Researcher: The target is an FMN-binding flavin reductase domain protein from Micromonosporaceae, possibly just one domain of it: MTTSPWPPRPIPGDTTADRPHLPMRPLWGCDTCRAEWPCPAARAALLVEYRDNLVALRVYLSALMTEADPQLSKVNKATDLYRRFISWA

The starting design is a 94-residue minibinder: SRFPRNFSPEFFERIERLARRIFGYRRRHSRAFRRMLRDRQGRRERFEEFLELVLEDSPELRREYDRLIRRYGVSEEFLEDAILGLVLIFHAAQ

Where does it sit?

Modeller: On a mostly helical surface. The binder's opening loop and helix 1 lie around target Y50, N53, V55 and V59. Its helix 5 runs along target A63, T66 and Y82, and its R40 and R43 pair with target D69. All structures and binding effects here are model predictions, so experiments might show something different.

Researcher: Binder Q41, in a loop, rests on target P70 and hydrogen-bonds to its backbone and to S73. Is the Q41→F variant a stronger binder?

Modeller: No, it is predicted to bind about as well, so Q41 stays. The ring lies against target S73 without either hydrogen bond, suggesting those bonds are dispensable or offset by packing.

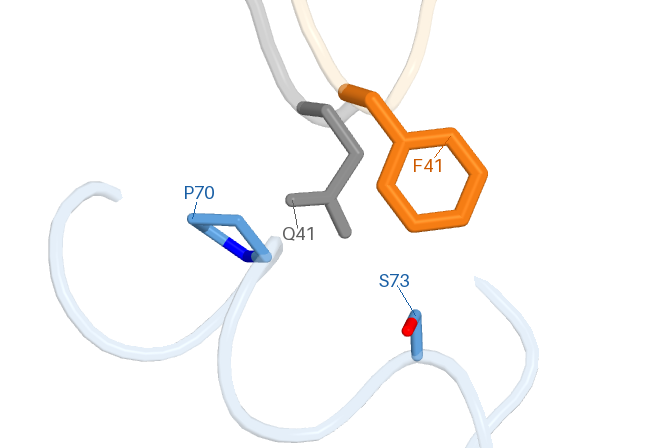
Q41→F beside target P70 and S73, with the old side chain gray, the new one orange and target residues blue. Throughout, dashed lines are the polar contacts of just the one model drawn; the discussion ignores those that don't recur across predictions.

Researcher: Binder G85, in helix 5, grazes target S62, M65 and T66. Would you keep the G85→T variant or drop it?

Modeller: Drop it; predicted binding suffers badly. No reliable bound arrangement emerges. The helices probably approach too closely here to admit threonine's branched side chain.

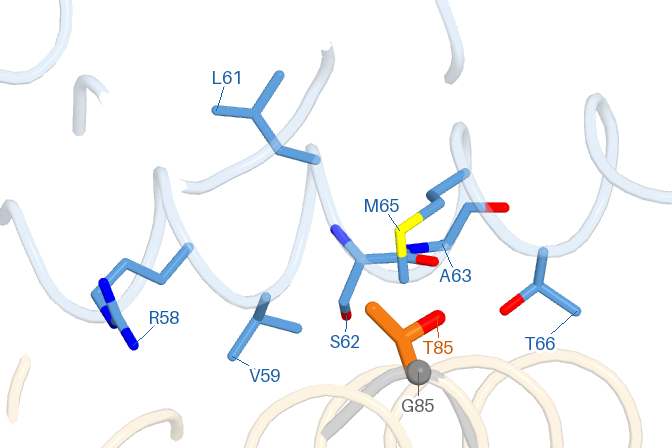
G85→T laid onto the earlier design's pose, near target S62, M65 and T66.

Researcher: Binder E13, in helix 1, just reaches target V55. Would you expect E13→Y to help the binder engage?

Modeller: No, predicted engagement seems unaffected, and E13 stays. Tyrosine also only brushes target V55, so its ring apparently adds little packing.

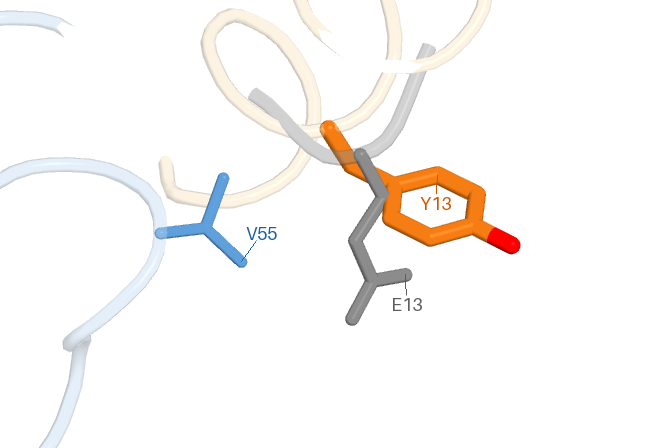
E13→Y beside target V55.

Researcher: Binder D81, in helix 5, sits against target A63. Say whether D81→Y hurts or helps binding.

Modeller: It helps in the prediction, and this becomes the best design so far. Tyrosine covers target A63, T66 and E67, with a hydrogen bond to T66 involving the backbone. The broader packing probably contributes, as may removing a negative charge near E67.

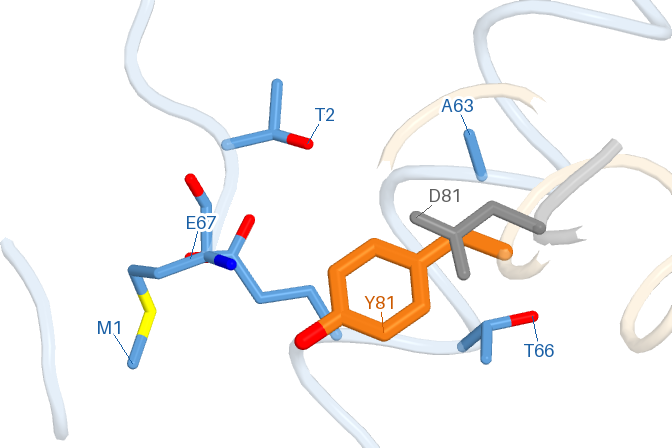
D81→Y with target A63, T66 and E67.

Researcher: Next door, binder A82 has a backbone hydrogen bond with target S62. Is the A82→H variant a stronger binder?

Modeller: No, it is predicted to be far weaker, so alanine stays. The variant has no dependable placement on the target, plausibly because the histidine ring cannot fit between the helices.

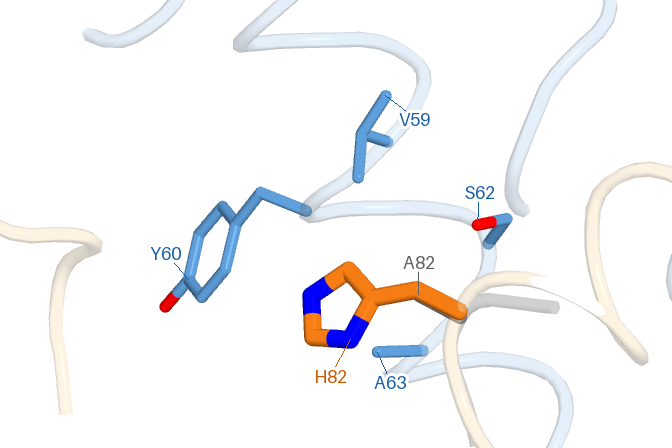
A82→H among target V59, Y60, S62 and A63.

Researcher: Binder E13 leans on target V55 in the best design so far. Would you keep or drop E13→A?

Modeller: Either way; computed binding doesn't shift, and E13 is retained. Alanine makes only glancing contact with target V55, which suggests the glutamate contributes little.

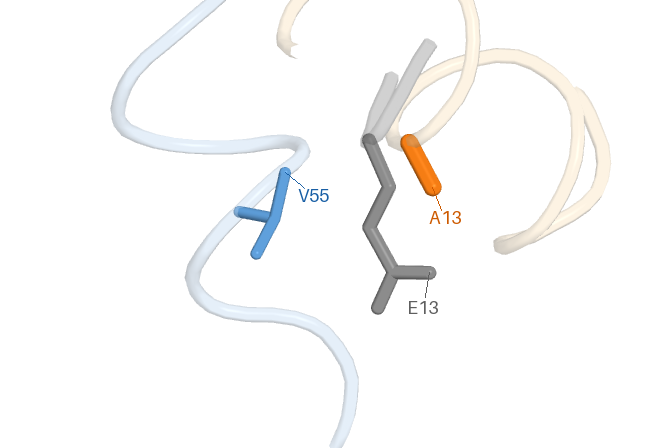
E13→A beside target V55.

Researcher: Binder loop residue R40 forms a salt bridge with target D69, lies against D69, S73 and A78, and hydrogen-bonds to the N76 backbone. Would you expect R40→V to help engagement?

Modeller: No, it is expected to hinder engagement, so R40 stays. Valine touches only target D69, and the binder shifts. A short, uncharged side chain can supply neither polar interaction, which probably explains the loss.

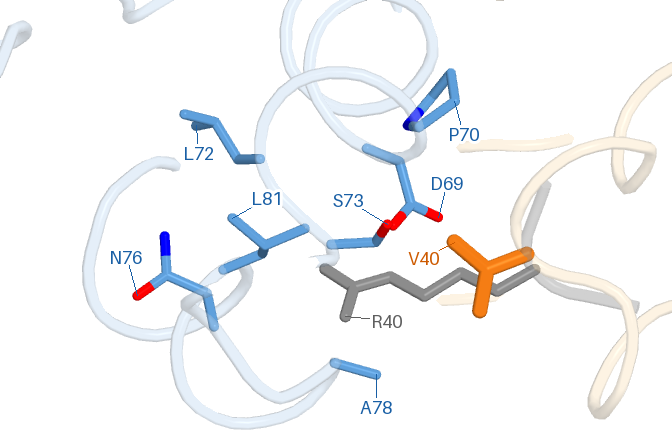
R40→V with target D69, S73, N76 and A78.

Researcher: Say whether R40→L, replacing that same partner of target D69 with a longer hydrophobic residue than valine, hurts or helps.

Modeller: It hurts predicted binding severely and is dropped. No convincing complex emerges. Hydrophobic bulk apparently cannot replace arginine's polar interactions, though the contacts don't explain why leucine fares worse than valine.

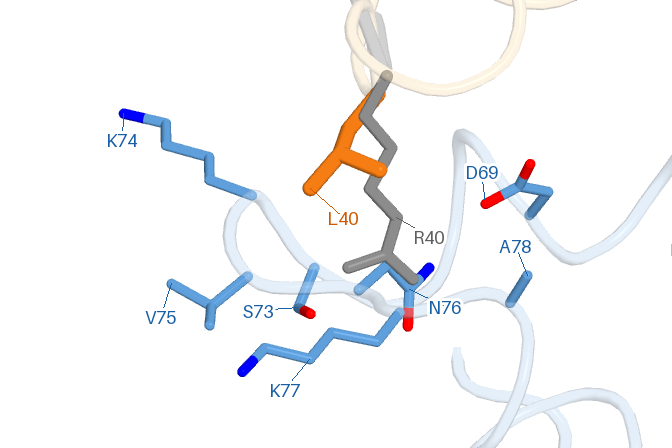
R40→L with target D69, S73, N76 and A78.

Researcher: Binder F3, in the opening loop, rests against target Y60. Is the F3→W variant a stronger binder?

Modeller: No, its modelled binding is about the same, so F3 remains. Tryptophan meets target P5 and W6 instead, perhaps trading one patch for another of similar value.

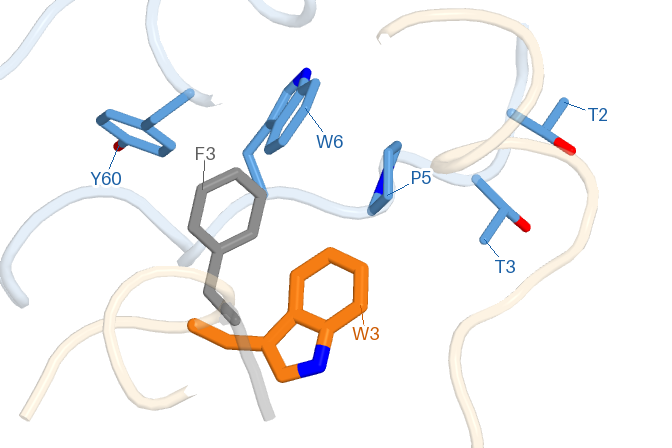
F3→W near target P5, W6 and Y60.

Researcher: Binder P9, in helix 1, contacts target N53. Would you keep the P9→A variant or drop it?

Modeller: Either way; predicted binding holds steady, and P9 stays. Alanine scarcely reaches target N53 and the binder repositions, so this contact seems nonessential.

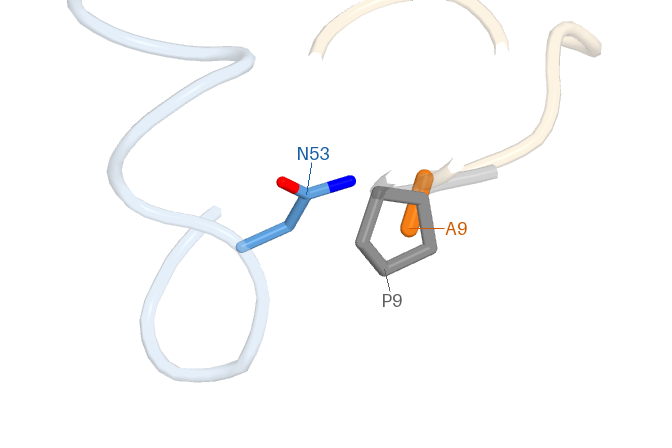
P9→A beside target N53.

Researcher: Back at binder R40, with its links to target D69 and N76, would you expect R40→H to help engagement?

Modeller: No, it should hinder it, according to the prediction, so arginine is kept. Histidine only skims target D69, P70 and S73. Although polar, it is shorter and mostly neutral, so the position probably needs both reach and charge.

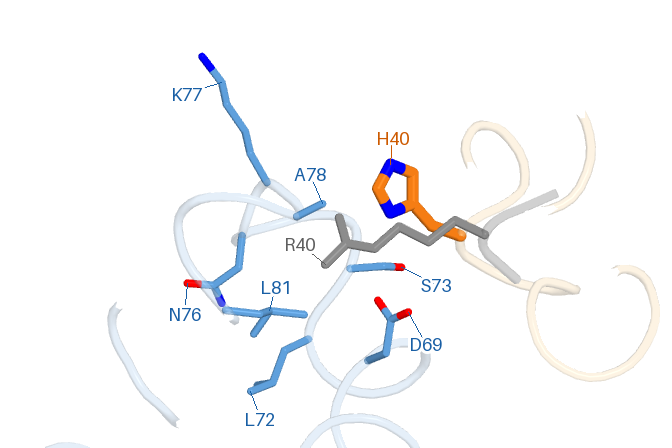
R40→H with target D69, S73, N76 and A78.

Researcher: Binder L86, in helix 5, lies against target S62. Say whether L86→H hurts or helps.

Modeller: It hurts computed binding, and L86 stays. Histidine contacts target V59 and hydrogen-bonds to S62. That bond may not repay the cost of partly burying a polar ring where leucine fits.

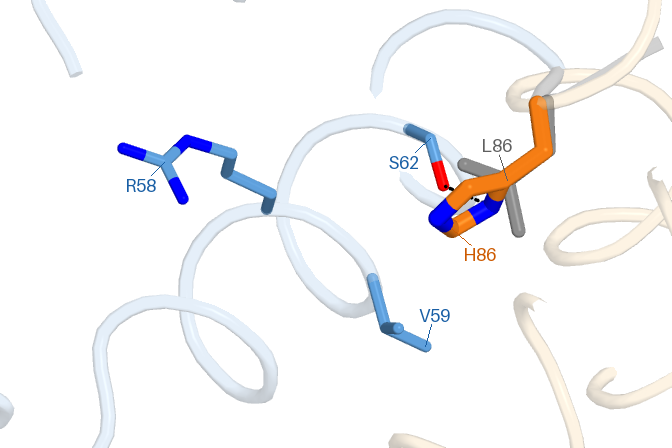
L86→H with target R58, V59 and S62.

Researcher: Binder F12, in helix 1, presses against target V55, A56 and V59. Is the F12→A variant a stronger binder?

Modeller: Yes, it is predicted to be much stronger and becomes the best design so far. Alanine keeps target V55 and A56 but loses V59. Elsewhere, binder F3 gains target A63, and binder N6 gains packing and a backbone hydrogen bond with target Y50. Removing the ring may let the opening loop settle closer.

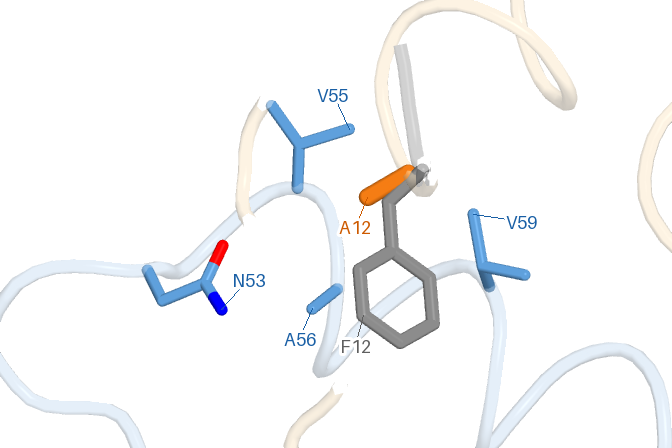
F12→A among target N53, V55, A56 and V59.

Researcher: Binder L84, in helix 5, rests on target T66. Would you keep or drop L84→A?

Modeller: Either way; modelled binding hardly moves, so L84 remains. Alanine nearly loses target T66, while binder Q41 gains contact with target P70 and a hydrogen bond to its backbone. These changes may cancel.

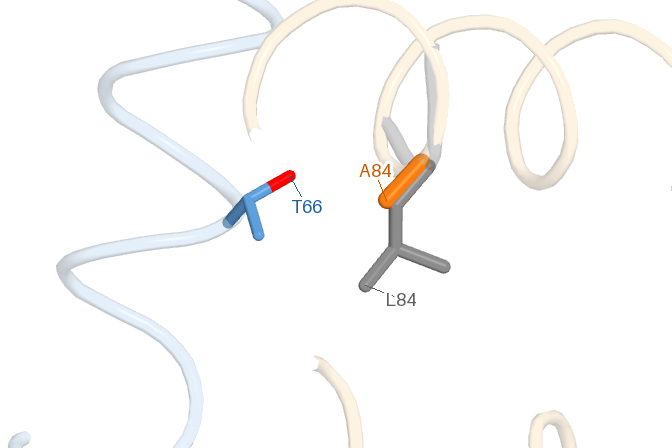
L84→A beside target T66.

Researcher: Binder E13 now only brushes target V55. Would you expect the charge reversal E13→R to help engagement?

Modeller: No, engagement seems unaffected in the prediction, and E13 stays. Arginine likewise grazes target V55, while binder F7 picks up target Y60. Position 13 seems too peripheral for size or charge to matter much.

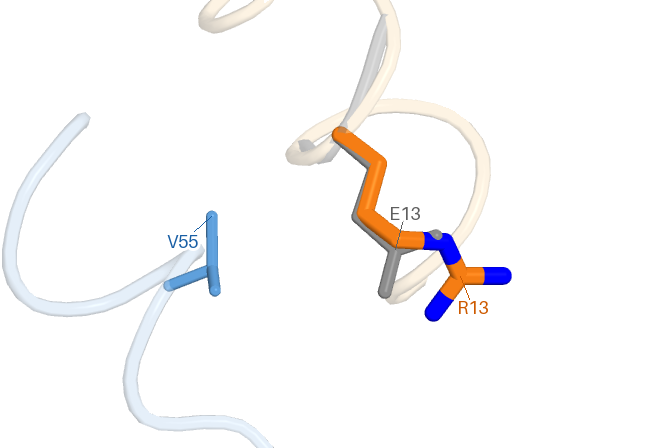
E13→R beside target V55.

Researcher: Binder I89, in helix 5, packs against target Y82 and I86. Say whether I89→A hurts or helps.

Modeller: It helps predicted binding and is carried forward. Alanine keeps only target Y82. A backbone hydrogen bond with target Y50 passes from binder N6 to R5, and the one between binder A82 and target S62 disappears. A smaller residue may seat the helix more comfortably, but the contacts alone don't explain the gain.

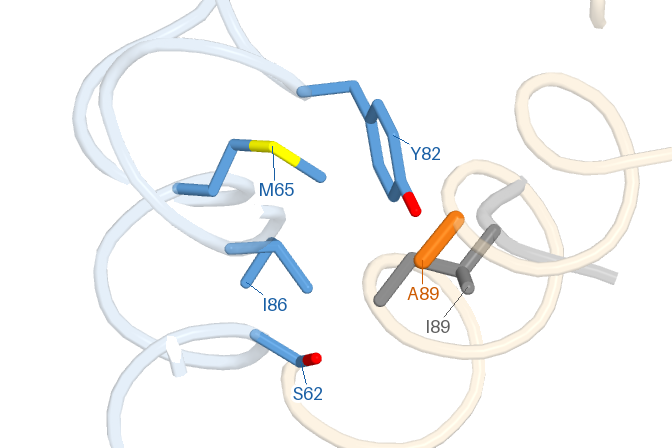
I89→A with target S62, M65, Y82 and I86.

Researcher: Binder L88, also in helix 5, lightly touches target M65 and D69. Is the L88→F variant a stronger binder?

Modeller: No, it is expected to bind about as well, so L88 stays. Phenylalanine settles against target M65 and A78, and binder A93 gains target Y82. Added contact need not mean a better fit.

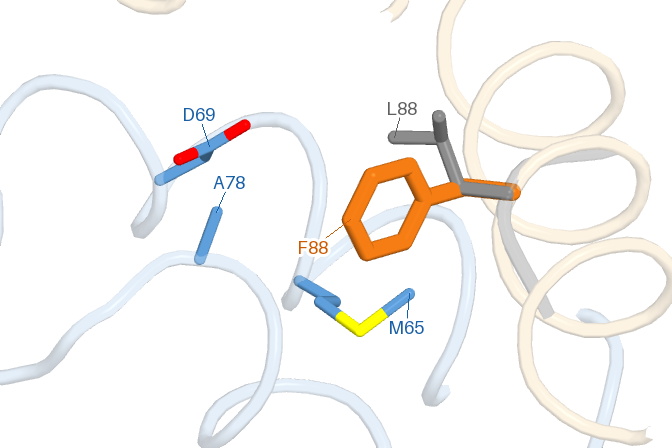
L88→F with target M65, D69 and A78.

Researcher: Which design is best overall?

Modeller: The one combining the substitutions D81→Y, F12→A and I89→A, predicted to bind far better than the start, with a confidently modelled interface: SRFPRNFSPEFAERIERLARRIFGYRRRHSRAFRRMLRDRQGRRERFEEFLELVLEDSPELRREYDRLIRRYGVSEEFLEYAILGLVLAFHAAQ

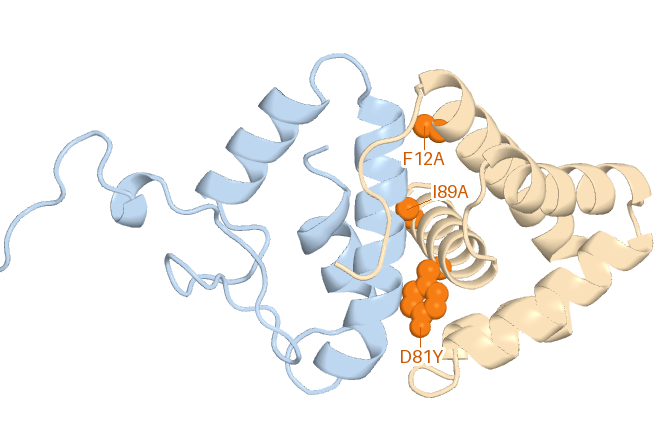
The final complex, with the target pale blue, the binder pale orange and the side chains that differ from the start as orange spheres.

Researcher: What does this target want from a binder?

Modeller: The predictions favor arginine at binder position 40, reaching target D69 and the N76 backbone; valine, leucine and histidine all fall short. Binder R2, R5 and R43 also form salt bridges, with target E67, E49 and D69 respectively, though no variant tests them.

Along binder helix 5, they favor tyrosine at 81 to cover target A63, T66 and E67, leucine over histidine at 86, and small residues at 82, 85 and 89. In helix 1, they strongly favor alanine over phenylalanine at 12, facing target V55 and A56. Binder positions 3, 9, 13, 41, 84 and 88 tolerate the substitutions tried. Above all, avoid losing the long, positive side chain at 40 or adding bulk where the helices meet closely.